# Fitting a minibinder to a DUF4242 domain

A histidine sits in a loop at this site, a polar ring among a phenylalanine, methionines and prolines. It belongs to the target, the DUF4242 domain-containing protein from the Terrabacteria group. All structures and outcomes here are computed predictions, and none has been tested in the laboratory.

Target sequence: MARYLVIHTPIELEDTSVQVPARMAELARFAGAEDANPRWLKTWSPDLSDDRIFSLWDAERGAEIERVLLRFDFSTHMRMEALRVWEWGPEEVLASDTNVSVTSTE

Starting binder, 81 residues: SKKERTLSSSEIFIILIKIQAAVNSGNKDPSEIAEEIWEEFKKVGYSKESIRAIIKYLAYFFGDAFSELRKELEEFLEEDN

Predicted starting complex, target first:
Amino acid sequence: MARYLVIHTPIELEDTSVQVPARMAELARFAGAEDANPRWLKTWSPDLSDDRIFSLWDAERGAEIERVLLRFDFSTHMRMEALRVWEWGPEEVLASDTNVSVTSTE
Amino acid sequence: SKKERTLSSSEIFIILIKIQAAVNSGNKDPSEIAEEIWEEFKKVGYSKESIRAIIKYLAYFFGDAFSELRKELEEFLEEDN
């Protein structure tokens, strides 16, 4: 199980049909459950001038995330790139007060 | 650039996701969200026709859930702000 930052962008070439994100609640129930694998944790949406969306997932592989997005009809208009990440911030830095705080847990 | 952009179906899809996320966050009322959306539309240079398409899709696919937001956006569009 690893943490992924996923970057969603619009597909440049598309047909003329418009689809809407009608299945977001279904995605949230399926992938947002505490025991979901892969598991959707959070999403950040920049201002409308930026055509990207960023989501945070736990998964064994990025391909599993892509499969879930395809299942719920998010892949017809968006592509994704999954980046394996390690999360850290001030709490992790401060909790490791005896050494360099590159990693403070696990 | 002074070119007006016509939104593709994929750009509309992403914009609708972002609008739903803003409403679902619960931290802003519809007027505040509509103003932010309108300012971004003007900054990017989306055509009025593209903005009308967003309002239409909000009505068709989300119904009354976004009625307050849609009303505010329509008011900005008519005022040409």

The binder's first helix makes most of the starting interface, reaching that histidine, target H77, and nearby F74, M78 and P21. Its second helix meets target L48. Every mutation is in the binder, and each trial is compared with the incumbent, the strongest design in the predictions up to that point.

## Trial 1

Q: What does E11W do on the binder's first helix?

A: The modelled interaction gets weaker. The glutamate only grazes target P10, and the tryptophan does little more, brushing target P10 and L48. The large ring apparently finds no snug place to bury itself, though such light contacts do not explain the decline.

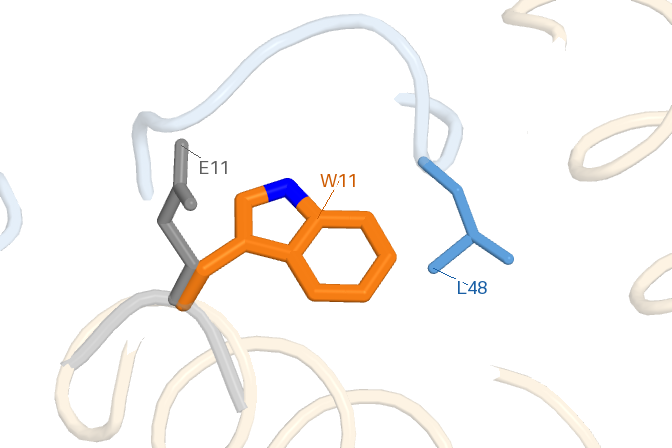
E11W near target L48, with the old side chain in gray, the new one in orange and target residues in blue. Only one of the repeated predictions is pictured each time, with dashes for its possible hydrogen bonds; the description keeps to bonds found in a majority of the models.

## Trial 2

Q: How does the binder respond to I17N, in the same helix?

A: With a far weaker modelled interaction. The isoleucine nestles among target P21, M24, I53, F74 and M78, while the asparagine variant cannot be placed reliably. An amide needs hydrogen-bond partners, and this greasy patch probably offers too few to repay the loss of surrounding water.

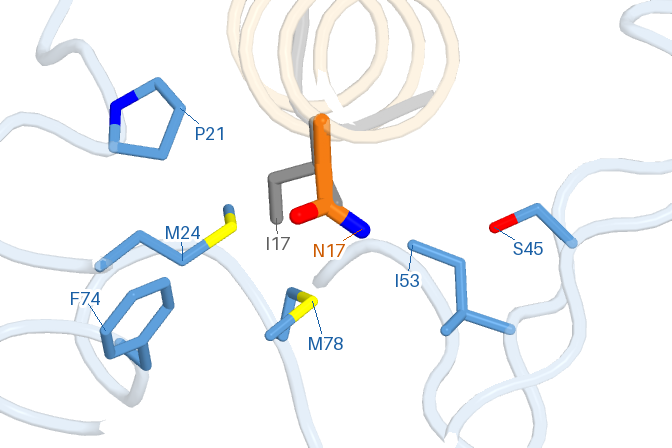
I17N laid onto the earlier design's pose, among target P21, M24, I53, F74 and M78.

## Trial 3

Q: What follows from F13V, one helical turn earlier?

A: The modelled interaction weakens. The phenylalanine spans target Q19, V20, P21, F74, H77 and M78, whereas valine reaches only V18 and H77. Binder L16 also loses target P21, and binder I17 loses target M24 and F74. The ring seems both to fill space and to keep its neighbours seated.

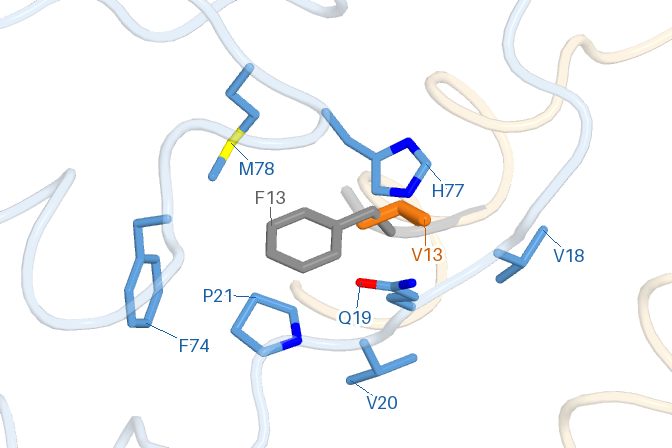
F13V with target V18, Q19, V20, P21, F74, H77 and M78.

## Trial 4

Q: How does S9P + Y57N + E75S fare?

A: It gives a weaker modelled interaction. Binder S9 hydrogen-bonds to the backbone of target S17 and rests against V18, while proline only skims that loop. On the third helix, Y57N loosens another contact with target V18, and binder I37 loses target L48. Position 75 has no lasting contact either way. A looser hold around V18 may matter, but no single mutation can be blamed.

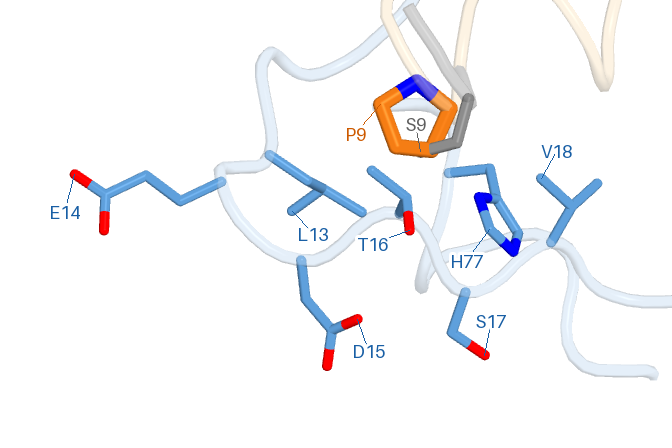
S9P beside target D15, T16, S17, V18 and H77.

## Trial 5

Q: What happens with S10I, near the start of the first helix?

A: The modelled interaction becomes much weaker. The serine lies against target P10 and H77, hydrogen-bonding to both the backbone and side chain of the histidine. With isoleucine, no dependable binding arrangement emerges. The branched side chain lacks a hydroxyl and probably crowds a tight spot.

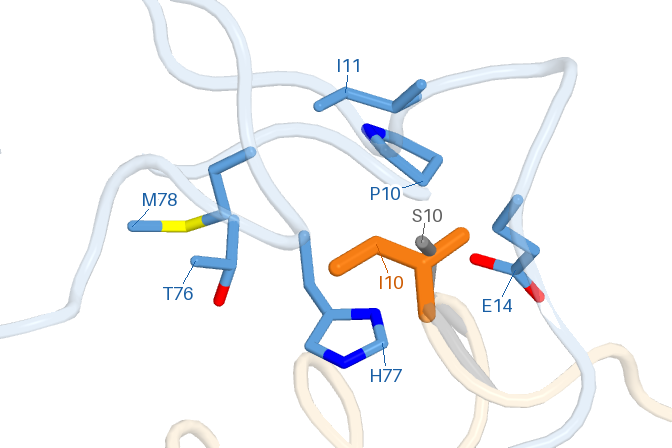
S10I laid onto the earlier design's pose, near target P10, I11 and H77.

## Trial 6

Q: What about S10K at the same position?

A: The modelled interaction is again far weaker. The binder's placement becomes uncertain, so nothing dependable replaces the serine's bonds to target H77. Lysine can donate hydrogen bonds, but from the end of a long, charged chain. The spot seems to call for a small group close to the helix.

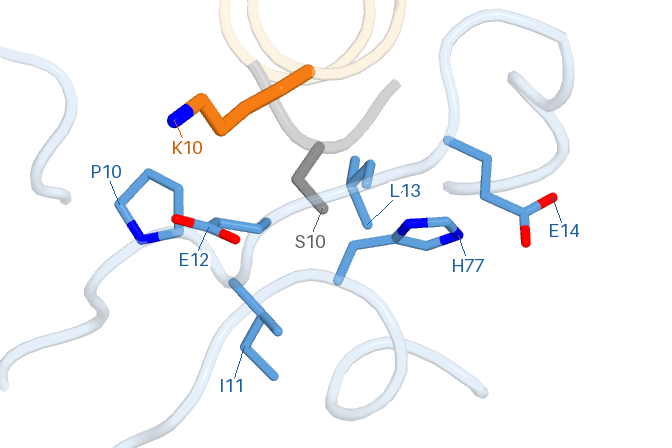
S10K near target P10, I11, E12 and H77.

## Trial 7

Q: Where does F13L leave the design?

A: Its modelled interaction is much weaker. The phenylalanine's broad contact, from target P21 across to H77 and M78, gives way to an unresolved docking position. Since valine also falls short, being hydrophobic is apparently not enough, and a flat ring may be what fits. The contacts do not explain why leucine does worse than valine.

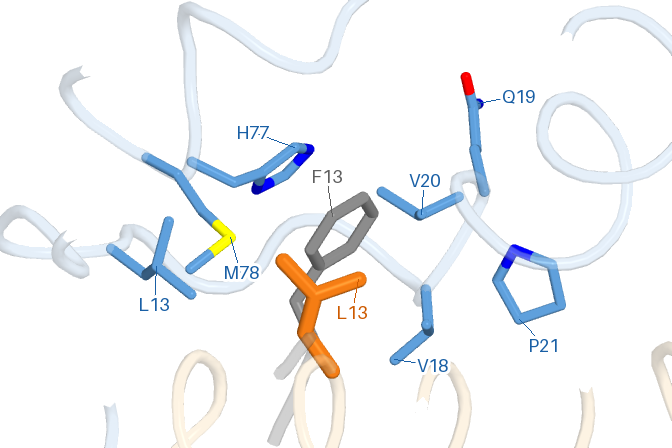
F13L among target Q19, V20, P21, H77 and M78.

## Trial 8

Q: What is the effect of I12G on the first helix?

A: It weakens the modelled interaction. The isoleucine leans on target V18, which glycine scarcely reaches. Binder T6 and S9 find new contacts with target T16 and D15, respectively, but S9 leaves target V18 and binder S10 loses its bond to the target H77 side chain. Glycine removes a nonpolar surface and may also loosen the helix.

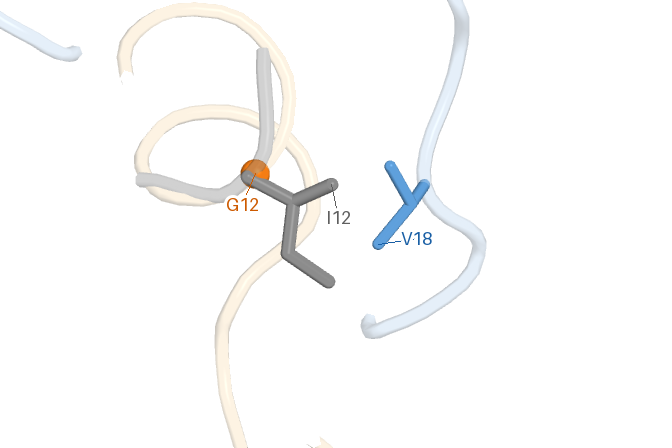
I12G next to target V18.

## Trial 9

Q: What comes of N24Y, farther along that helix?

A: The modelled interaction gets stronger, and this design becomes the incumbent. The asparagine has no consistent partner, but tyrosine reaches target M24. Binder Q20 also gains a hydrogen bond to the backbone of target P21, and binder V44 takes over from I37 against target L48. Aromatic rings pair well with methionine, so the tyrosine plausibly extends the hydrophobic interface.

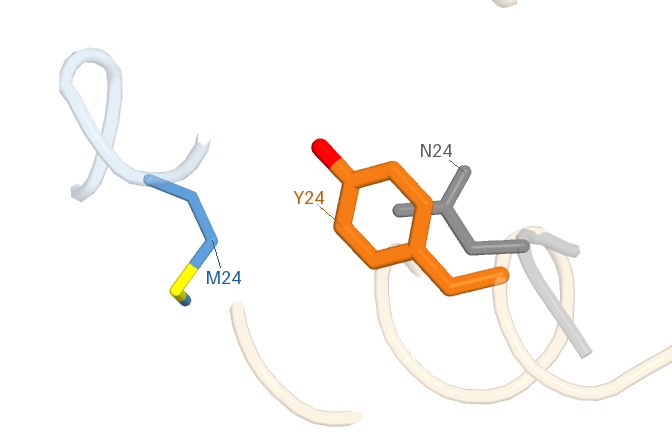
N24Y beside target M24.

## Trial 10

Q: How does F13M + E40D + F62L compare with the incumbent?

A: The modelled interaction comes out weaker. Methionine keeps only target P21 and H77 of the ring's partners. Aspartate retains the glutamate's bond to the backbone of target L48, but sits near the like charge of target D47. In a binder loop, F62L gives up target V20, P21 and A22, although binder F61 picks up P21. Binder S10 also loses part of its hold. Any of the three mutations could contribute.

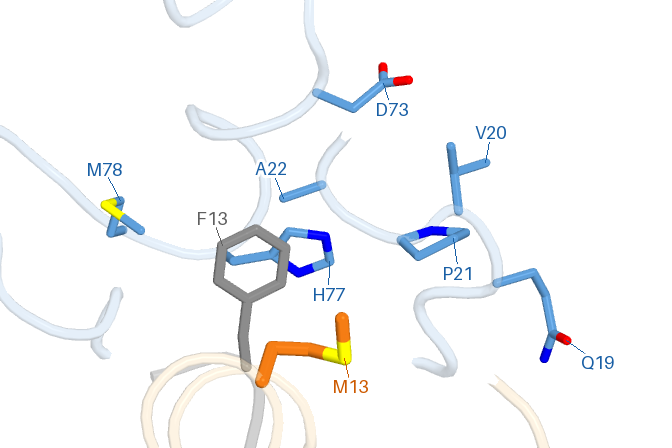
F13M with target Q19, V20, P21, H77 and M78.

## Trial 11

Q: What does E40R do on the second helix?

A: A weaker modelled interaction results. Arginine might seem suited to a loop carrying target D47, D50 and D51, yet it forms no salt bridge. It keeps the backbone bond to target L48 and trades contact with D47 for S49. Binder F41 and V44 come away from the loop as E36 and I37 move in, suggesting that the helix settles less favorably.

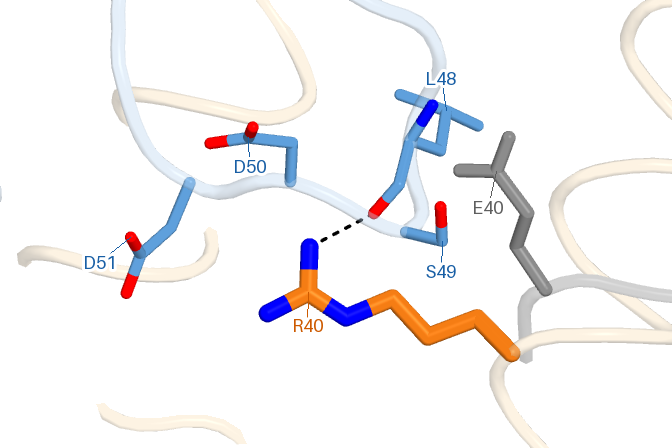
E40R near target L48, S49, D50 and D51, with the old binder laid onto the new pose.

## Trial 12

Q: And V44L, one turn along the second helix?

A: The modelled interaction strengthens, so V44L joins N24Y in the incumbent. Both side chains touch target L48 and S49, and the contacts alone do not explain the gain. Leucine may fill the gap more closely, and it generally suits a helix better than valine does.

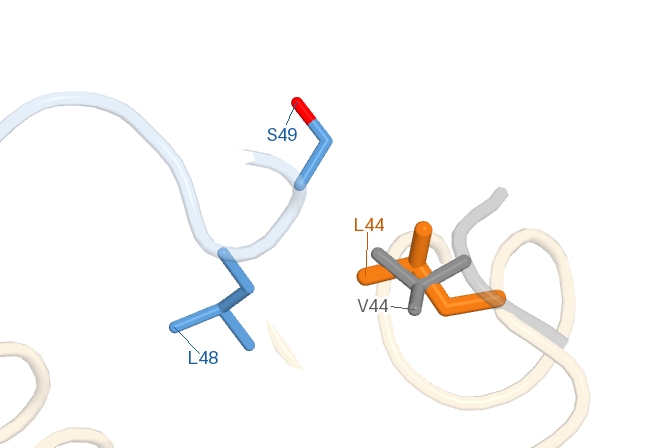
V44L against target L48 and S49.

## Trial 13

Q: What results from S8A + E11R + F62Y?

A: The modelled interaction gets far weaker. Position 8 stays clear of the target, and the arginine only brushes target P10 and D51. The tyrosine hydrogen-bonds to the backbone of target P21 and touches V20, replacing the phenylalanine's nonpolar contacts with P21 and A22. Elsewhere, binder S10, K18 and F41 lose contacts with target H77, I53 and L48, respectively, while others form. These shifts may add up, but the cause is not isolated.

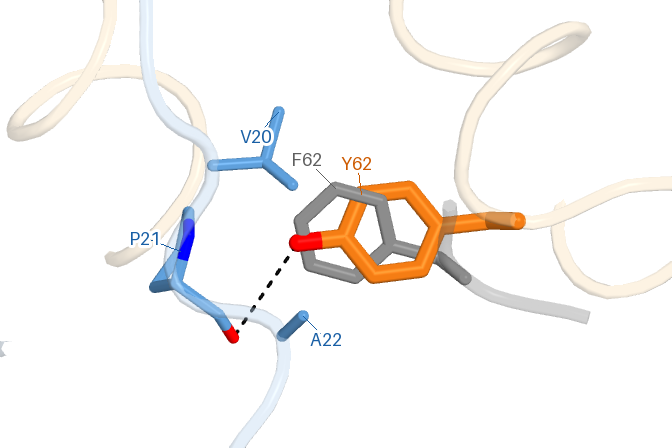
F62Y beside target V20, P21 and A22.

## Trial 14

Q: How does S10L turn out?

A: It leaves the modelled interaction much weaker. The serine sits against target P10, I11 and H77 and bonds to the histidine, whereas the leucine variant finds no trustworthy placement. Isoleucine, lysine and leucine all add bulk and remove the hydroxyl, so size, hydrogen bonding or both may be responsible.

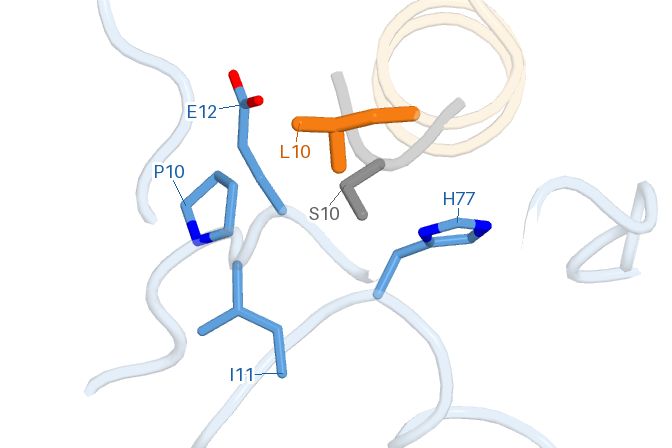
S10L near target P10, I11, E12 and H77.

## Trial 15

Q: What does S9P + E40Q + Y60K bring?

A: A stronger modelled interaction, and all three mutations enter the incumbent. Binder S9 now only grazes the target, while proline settles against target T16, S17 and V18. Glutamine keeps the bond to the backbone of target L48 without the glutamate's negative charge near D47. The lysine reaches target V20, where the tyrosine had no steady partner.

Closer fit and relief of repulsion are both plausible, but the credit cannot be divided. S9P also appears in the weaker design of trial 4, so it does not guarantee a gain.

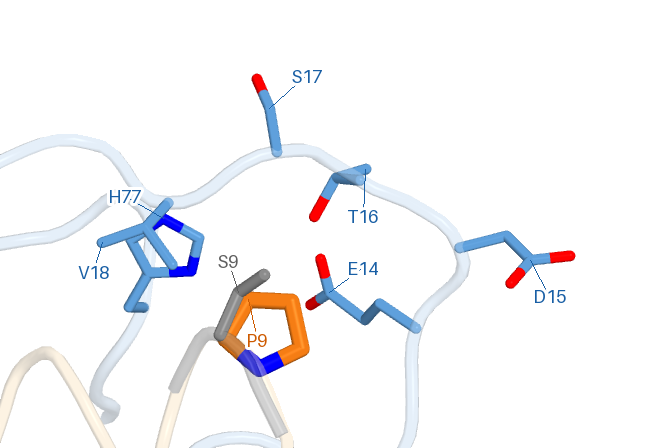
S9P beside target T16, S17, V18 and H77.

## Trial 16

Q: What does I14V change in the first helix?

A: The modelled interaction stays about the same, and the incumbent remains. Valine keeps the isoleucine's contacts with target P10, I53 and M78 but loses D51. Binder K18 picks up that residue while dropping its bond to the backbone of target D47. The shorter branched side chain seems to cover the hydrophobic partners adequately.

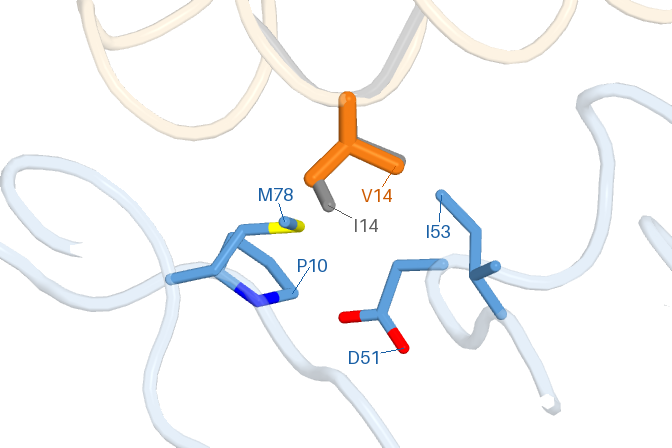
I14V with target P10, D51, I53 and M78.

## Trial 17

Q: How does the design take I37F, on the second helix?

A: Its modelled interaction weakens sharply. The isoleucine has no regular target contact in the incumbent, and phenylalanine gains one with target L48. Other contacts appear too, but binder S10 loses target P10, and binder F13 loses target Q19 and F74. The added bulk may shift the binder enough to disturb its central contacts.

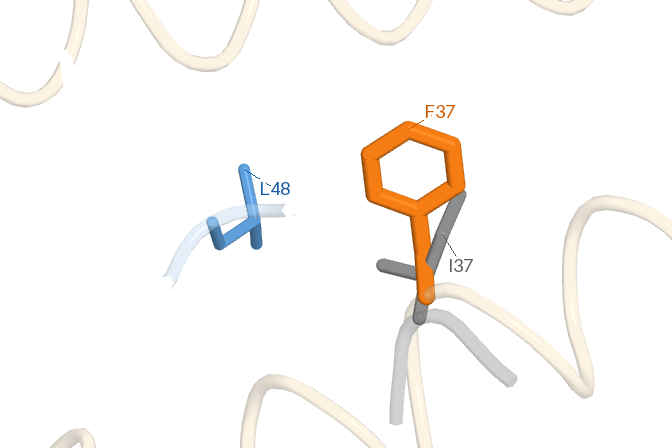
I37F next to target L48.

## Trial 18

Q: What is the outcome of E11R + F13Y + D64E?

A: The modelled interaction is weaker. Arginine forms a salt bridge with target D51, where glutamate only grazed target P10. Tyrosine hydrogen-bonds to the backbone of target D73 and gains V20, but loses the phenylalanine's contact with F74. Binder I17 loses target F74 too, and binder K60 leaves target V20. Position 64 remains uninvolved. The new polar bonds may not repay the lost hydrophobic contact, though the mutations' effects cannot be separated.

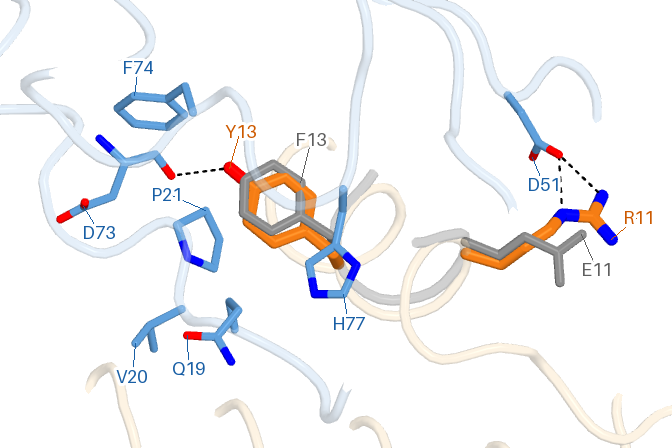
F13Y and E11R with target P21, D51, D73, F74 and H77.

## Trial 19

Q: What happens with F13Y + I14M + K48S?

A: The modelled interaction ends up far weaker. Tyrosine again bonds to the backbone of target D73 and loses F74. Methionine keeps the isoleucine's hydrophobic partners and swaps target D51 for R52, while binder position 48 has no steady contact in either form. Binder I17 loses target M24 and F74, and binder S10 loses target P10. Both tyrosine designs give up F74, hinting that the hydroxyl displaces the ring, but neither tests F13Y alone.

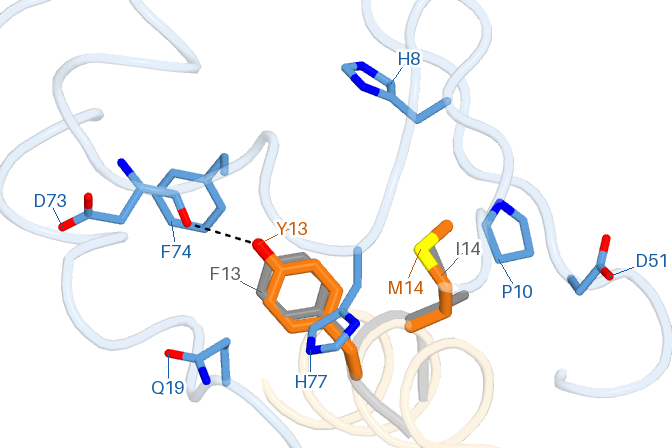
F13Y and I14M with target P10, Q19, D51, D73, F74 and H77.

## What the target wants from a binder

The best design is the incumbent from trial 15, carrying S9P + N24Y + E40Q + V44L + Y60K. Its modelled interaction is far stronger than the starting binder's, and its interface is predicted with confidence.

Final binder: SKKERTLSPSEIFIILIKIQAAVYSGNKDPSEIAEEIWEQFKKLGYSKESIRAIIKYLAKFFGDAFSELRKELEEFLEEDN

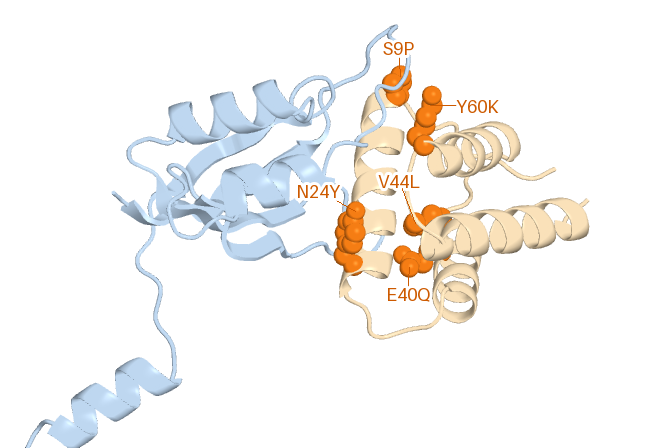
The whole final complex, with the target in pale blue, the binder in pale orange and side chains that differ from the start as orange spheres.

The predictions favor a first helix with a small serine at 10 against target H77, phenylalanine at 13 between target P21, F74 and M78, and hydrophobic isoleucine at 17 reaching target M24 and I53. Position 14 accepts isoleucine or valine. Binder I12 covers target V18, and tyrosine at 24 extends the interface over target M24. Binder K18 bonds to the backbone of target P46, D47, D50 and R52, though it is never mutated.

Around target L48, the predictions favor leucine at binder position 44. Neutral glutamine at 40, proline at 9 and lysine at 60 are supported only as a group.

They disfavor bulk at binder positions 10 and 37, a polar amide at 17, smaller aliphatic side chains at 13, glycine at 12, tryptophan at 11 and arginine at 40. Added hydrogen bonds or salt bridges bring no predicted gain in the designs where binder F13 or I17 loses its hold on target F74.